Designing a minibinder against a Luteibacter XVIPCD protein

The target was an XVIPCD domain-containing protein from an unclassified Luteibacter.

Target sequence: MAAIDQQKHVDATRQIPPALRLDDKRHPDHAMFTQALDGVHRIDARHGRTPDQQSSQFAGSLTAEARTQGLSRIDQVVLSEDAARAYAVQGDLNSPLKKIAEVETQKAVSTPLEQSSATALQAPAQDEAQKQPTRQPQGPATPGLS

Starting minibinder, 68 residues: SDELSEEELREARRVFERRLGPRATPEAWREFMRMYRDEKRIVGTVERSDIYLMLNYILGELEAAEAQ

The two are predicted to dock like this:
């Protein structure tokens, strides 16, 4: 997909509008979007809410911000205590080694999916960056003895 | 709840420098602060045990890089 409309950083002058959507399997971040959507659906279920367009827009916003912050996957989606913010989480929520991406909930549910899809496409590629931790610490160290 | 007071930063810096010693580089500090702020955003606080987990992880990464 990027090969069709890319060549030049922003090629909106081609016949293809910037409409490759995160819910399209051809979007390079579609897998991450699916992970975000799974997390959003759990939040929907917890609140007795039927998934709808806002759910997809929410997942899209989480995916776009996750790409901007350098996450490579989304393992969980959680809300702040007041639900004003939401977090895409890579790693174990109980681990201090996790990575997160934060969005404002009201903005996230109302941001068009097309906009989030374009933002994700423009995030820097970084699959070759530093290796990420492959092992979690087994038990915590005893901090009081430092 | 995700903002760090000057006192919290000062204490975190003290523990960081004490634990990492000569390896307390600006790069290590940035990585530690990212983990610290992420934990604070999710949990609301950062316990000392979590600080040592973060620092031990960073030390392990540095030791692995030096062994190459």

All structures and binding effects described here were predicted by computer, and none was measured in a laboratory.

The first variant made two swaps in the binder, V43L and D50E. V43 had no lasting contact with the target, while D50, in helix 3, rested on the target's loop residue P96. The pair was predicted to be severely damaging. No reliable pose emerged to show why, and the starting sequence remained the working design.

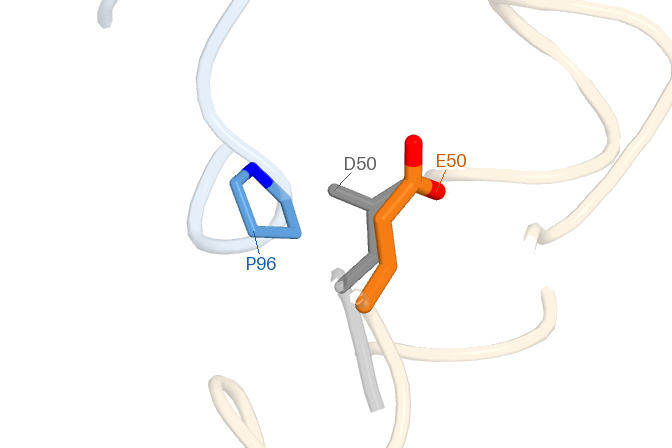
D50E on the earlier pose near target P96, with the old side chain gray, the new one orange and target residues blue. Each close-up shows one of several predicted models, with close polar atoms joined by dashes; the text follows the consensus of the predictions, so the two can differ.

Next came R41Y and S49T. R41, in helix 2, lay against target Y87 and I100 and formed a salt bridge with E102, whereas S49 had no regular partner. Expected affinity fell sharply, and the binder could not be placed with confidence. Losing the positive charge may have mattered, though neither swap was tested alone.

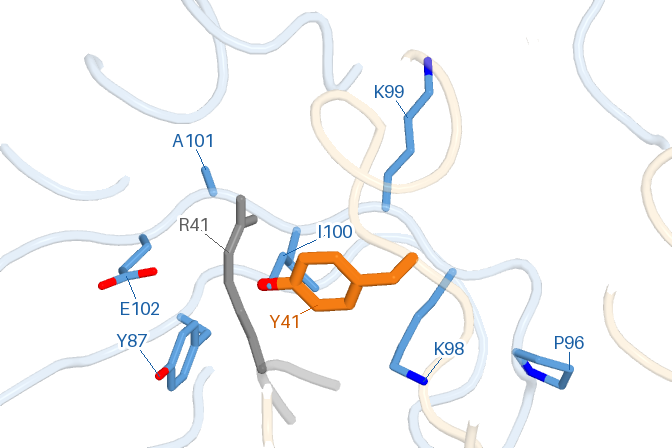
R41Y on the earlier pose, near target Y87, I100 and E102.

R41L replaced the same arginine, this time alongside E39Y. E39 had touched target P96 and paired with the charge of K98. This variant was predicted to destabilize the complex greatly. Its pose was unresolved, but neither new side chain could have preserved a salt bridge.

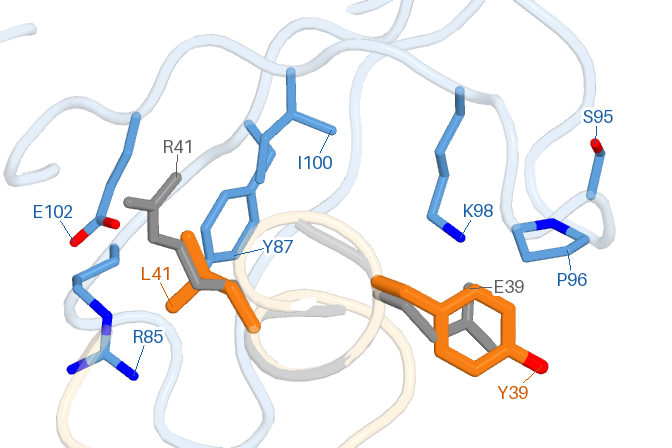
R41L and E39Y on the earlier pose, near target Y87, P96, K98 and E102.

E39H put histidine in place of that partner of target K98, while V43L enlarged the unengaged valine. Together they were expected to reduce affinity. The binder adopted a different pose, with H39 hydrogen bonding to target N94 and L43 against L93. These new contacts apparently did not make up for the original arrangement.

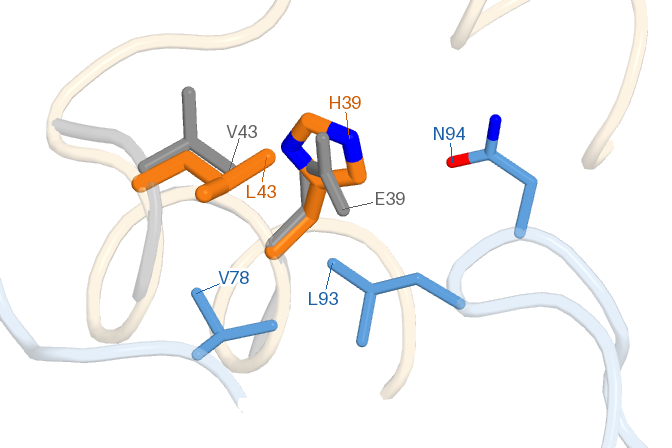
E39H and V43L on the new pose, with target V78, L93 and N94.

V43L was then paired with L53E, which put a charge where leucine had leaned on target P96. The combination was predicted to be damaging. E53 still reached P96 and L43 found no partner, but the binder shifted and R41 lost contact with target Y87, a possible source of the cost.

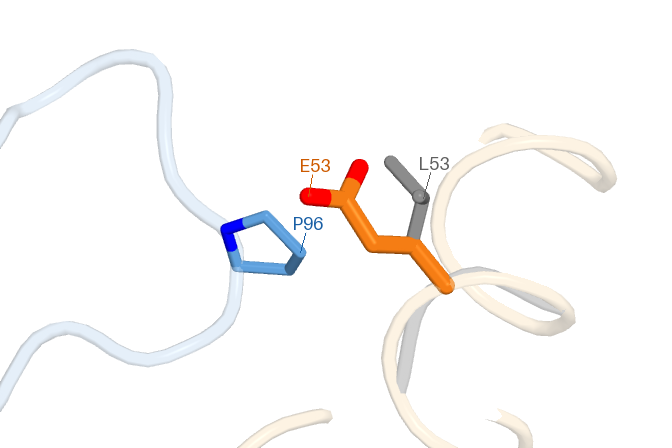
L53E on the new pose, beside target P96.

I42V and Y52F each trimmed a side chain. I42 nestled among target Y87, L93, K98 and I100, and Y52 touched the target's terminal S146. A steep loss of affinity was predicted, with no dependable pose. Valine may have been too small to fill that largely nonpolar patch, although the missing tyrosine hydroxyl could also have contributed.

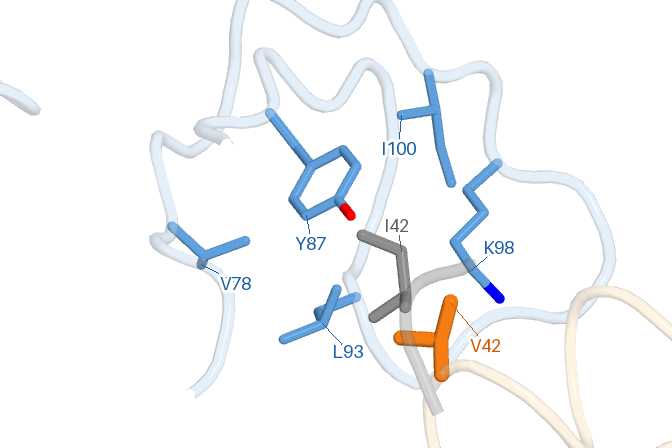
I42V among target V78, Y87, L93, K98 and I100.

E39Q neutralized the partner of target K98, and Y57L replaced a ring that lay against target L97 and P133. The variant was predicted to be highly destabilizing. No trustworthy pose was found, so the lost charge and the lost ring were only plausible causes.

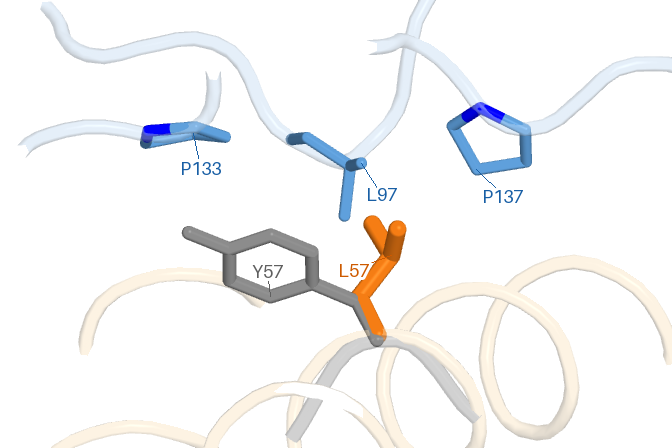
Y57L on the earlier pose, near target L97, P133 and P137.

R34F and D38T both fell in helix 2. R34 only grazed target K99, while D38 touched I100 and hydrogen bonded to its backbone. These swaps were expected to reduce affinity greatly. The binder's placement became uncertain, perhaps because threonine could not reproduce aspartate's fit against the target strand.

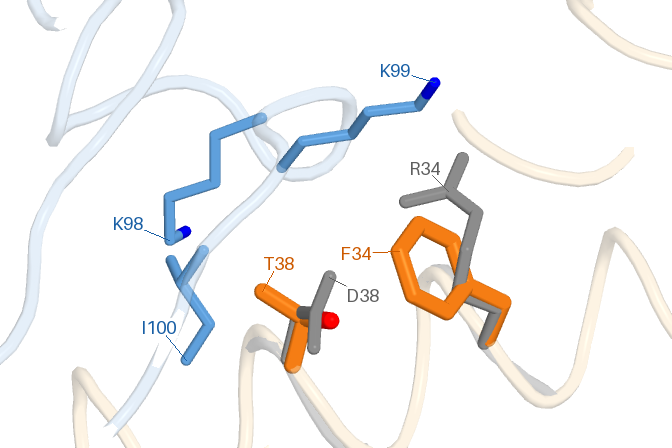
D38T and R34F on the earlier pose, near target K98, K99 and I100.

R48I changed a residue without a steady target contact, and Y57F removed the hydroxyl from the ring beside target L97 and P133. Both were predicted to be tolerated together, with no clear gain, so the starting sequence was still the working design. In a shifted pose, F57 kept L97 but lost P133, suggesting that the latter contact was dispensable.

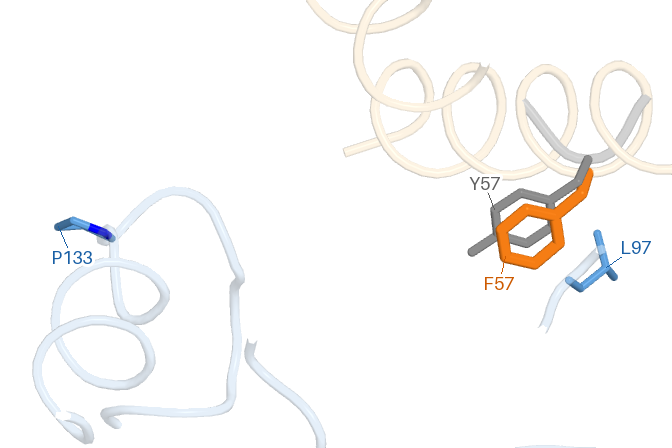
Y57F beside target L97 and P133.

Another variant combined E39H and D50E. Both old residues touched target P96, and E39 also made the salt bridge to K98. The pair was expected to enhance affinity and became the working design. After a shift in pose, both new residues touched P96, and H39 hydrogen bonded to K98, so a negative charge at 39 seemed unnecessary. Each swap had earlier fared poorly alongside V43L, which cast suspicion on that leucine.

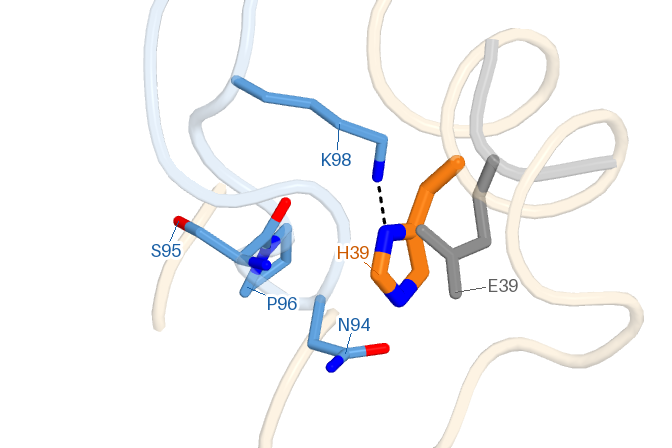
E39H with target N94, S95, P96 and K98.

On this background came V15I, at a helix 1 position with no lasting target contact, and L53E, at the leucine on target P96. They were predicted to stabilize the complex, and both were kept. The pose shifted, yet I15 gained no partner and E53 still touched P96, leaving the gain unexplained. Here too, a swap that had lost with V43L succeeded in other company.

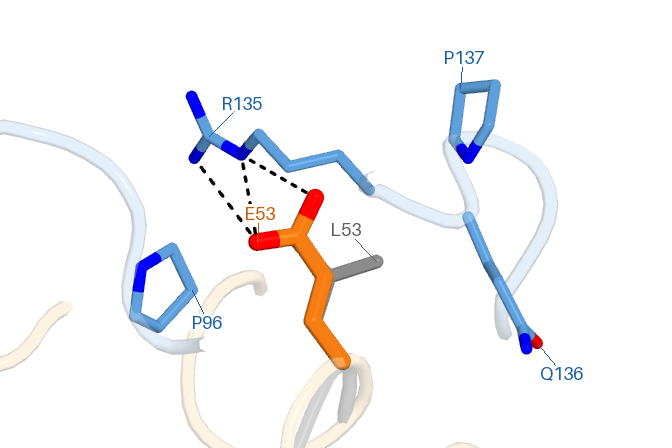
L53E on the new pose, near target P96, R135, Q136 and P137.

R30F and R41K followed. R30 had no regular target partner, while R41 now touched target Y87 and bridged to E102. The swaps were predicted to be advantageous and joined the working design. K41 kept both contacts and also reached I100, and binder I42 regained target L93 as the pose shifted. F30 stayed unengaged. Lysine may have fitted more snugly while preserving the charge, but an indirect effect of F30 could not be excluded.

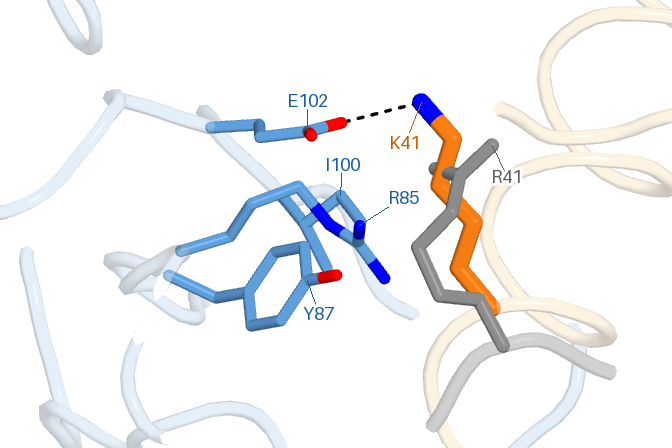
R41K with target R85, Y87, I100 and E102.

R34L and M35Y changed neighbors in helix 2. By now R34 hydrogen bonded to the backbone of target Q69, and M35 rested on L97. Predicted affinity dropped. Y35 kept L97, but L34 merely brushed target R135, and binder I42 slipped off I100. Either that slip or the lost hydrogen bond, which leucine's side chain cannot make, could have been responsible.

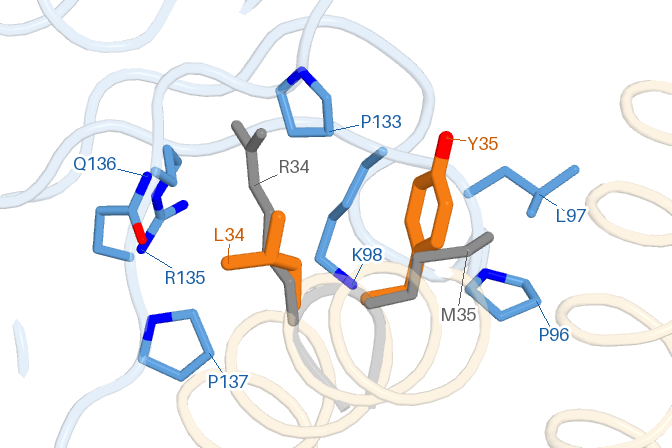
R34L and M35Y on the new pose, near target L97 and R135.

D38E lengthened the residue on target I100, and K41E reversed the charge facing E102. This was predicted to destabilize the complex severely. E38 stayed on I100, and E41 found a salt bridge with target R85 and a hydrogen bond to Y87. Those evidently did not compensate for losing the E102 pairing and binder R34's bond to target Q69.

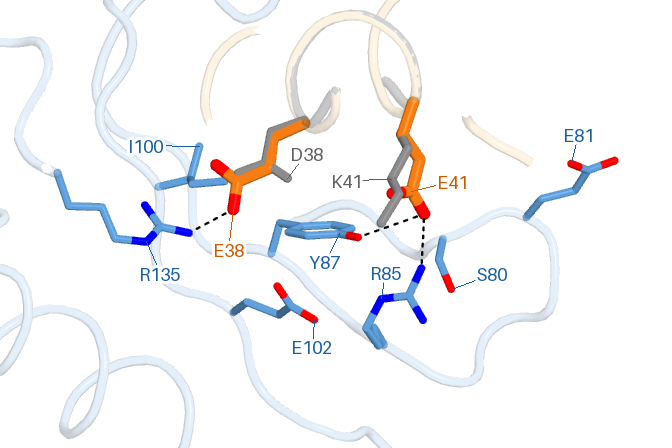
K41E and D38E on the new pose, near target R85, Y87, I100 and E102.

D38E was also tried with R34Y, altering the residues that met target I100 and Q69, respectively. A large reduction in affinity was expected. Y34 only skimmed target Q69 and R135, while E38 kept I100 but came close to the like charge of E102. Repulsion and the missing backbone bond were both likely costs.

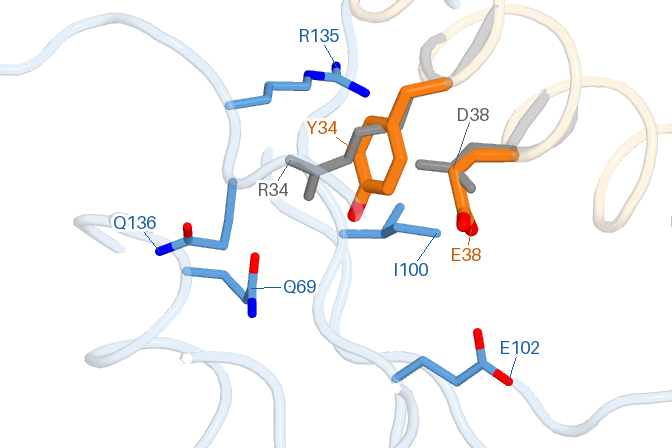
R34Y and D38E on the new pose, near target Q69, I100, E102 and R135.

E50D and E53S shortened the two glutamates resting on target P96. The change was predicted to be very damaging. The binder took a different pose, in which both residues touched target N94 instead and D50 hydrogen bonded to it. Longer side chains may have helped hold helix 3 over the proline.

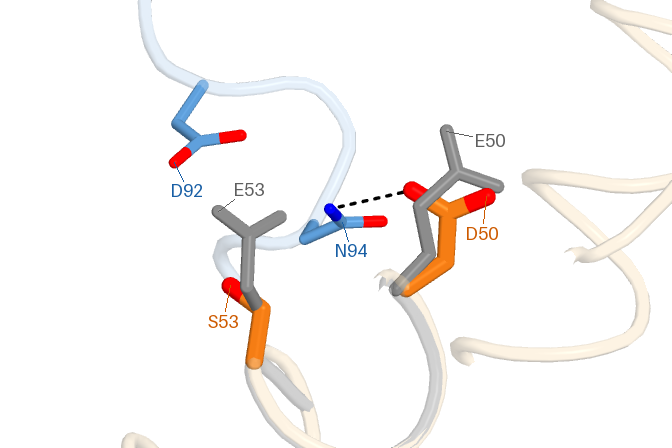
E53S and E50D on the new pose, with target D92 and N94.

K41R and E53L restored two starting residues, replacing the lysine at target Y87, I100 and E102 and a glutamate on P96. The reversal was expected to reduce affinity. L53 still touched P96, and R41 kept Y87 and the salt bridge but missed I100. That was consistent with lysine fitting better, without separating the two swaps.

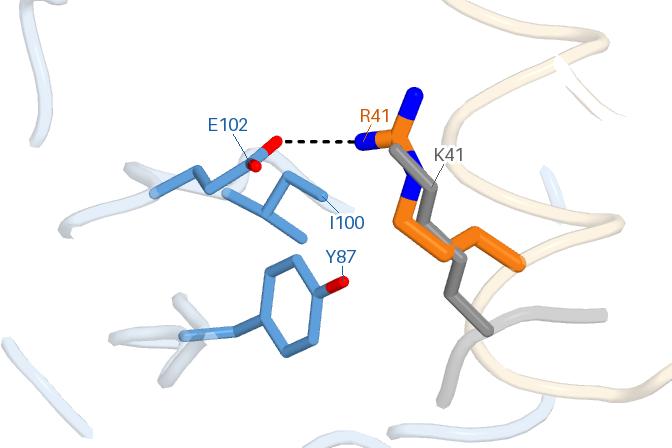
K41R with target Y87, I100 and E102.

The best design overall therefore carried V15I, R30F, E39H, R41K, D50E and L53E. It had a confidently modelled interface and was predicted to bind far better than the start.

Final sequence: SDELSEEELREARRIFERRLGPRATPEAWFEFMRMYRDHKKIVGTVERSEIYEMLNYILGELEAAEAQ

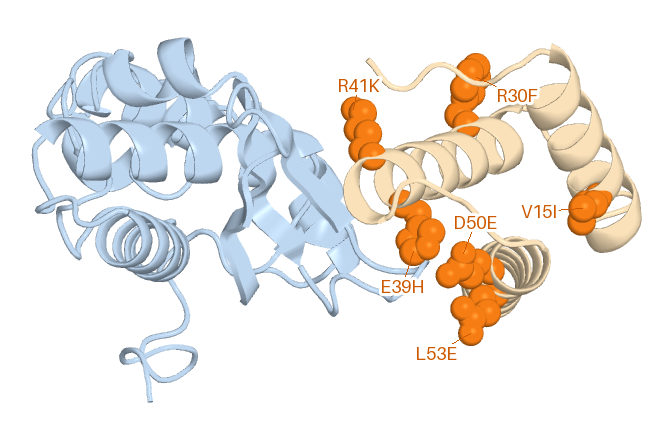
The final complex, with the target pale blue, the binder pale orange and side chains changed from the start as orange spheres.

For this target, the predictions favored a binder whose helix 2 combined nonpolar contact with well-placed polar groups. That meant isoleucine at 42 among target Y87, L93, K98 and I100, and a positive residue at 41, best as lysine, facing target E102. The favored helix also had arginine at 34 for the backbone of target Q69, methionine at 35 on L97, a short aspartate at 38 on I100, and histidine at 39 to touch P96 and hydrogen bond to K98. In helix 3, the long side chains of E50, E53 and M54 covered target P96, and an aromatic ring at 57 met L97.

The predictions argued against removing or reversing the charge at 41, shrinking 42, replacing R34 or D38, shortening 50 and 53 together, and placing leucine at 43. Because every variant carried two swaps, each of these single-position preferences remained an inference.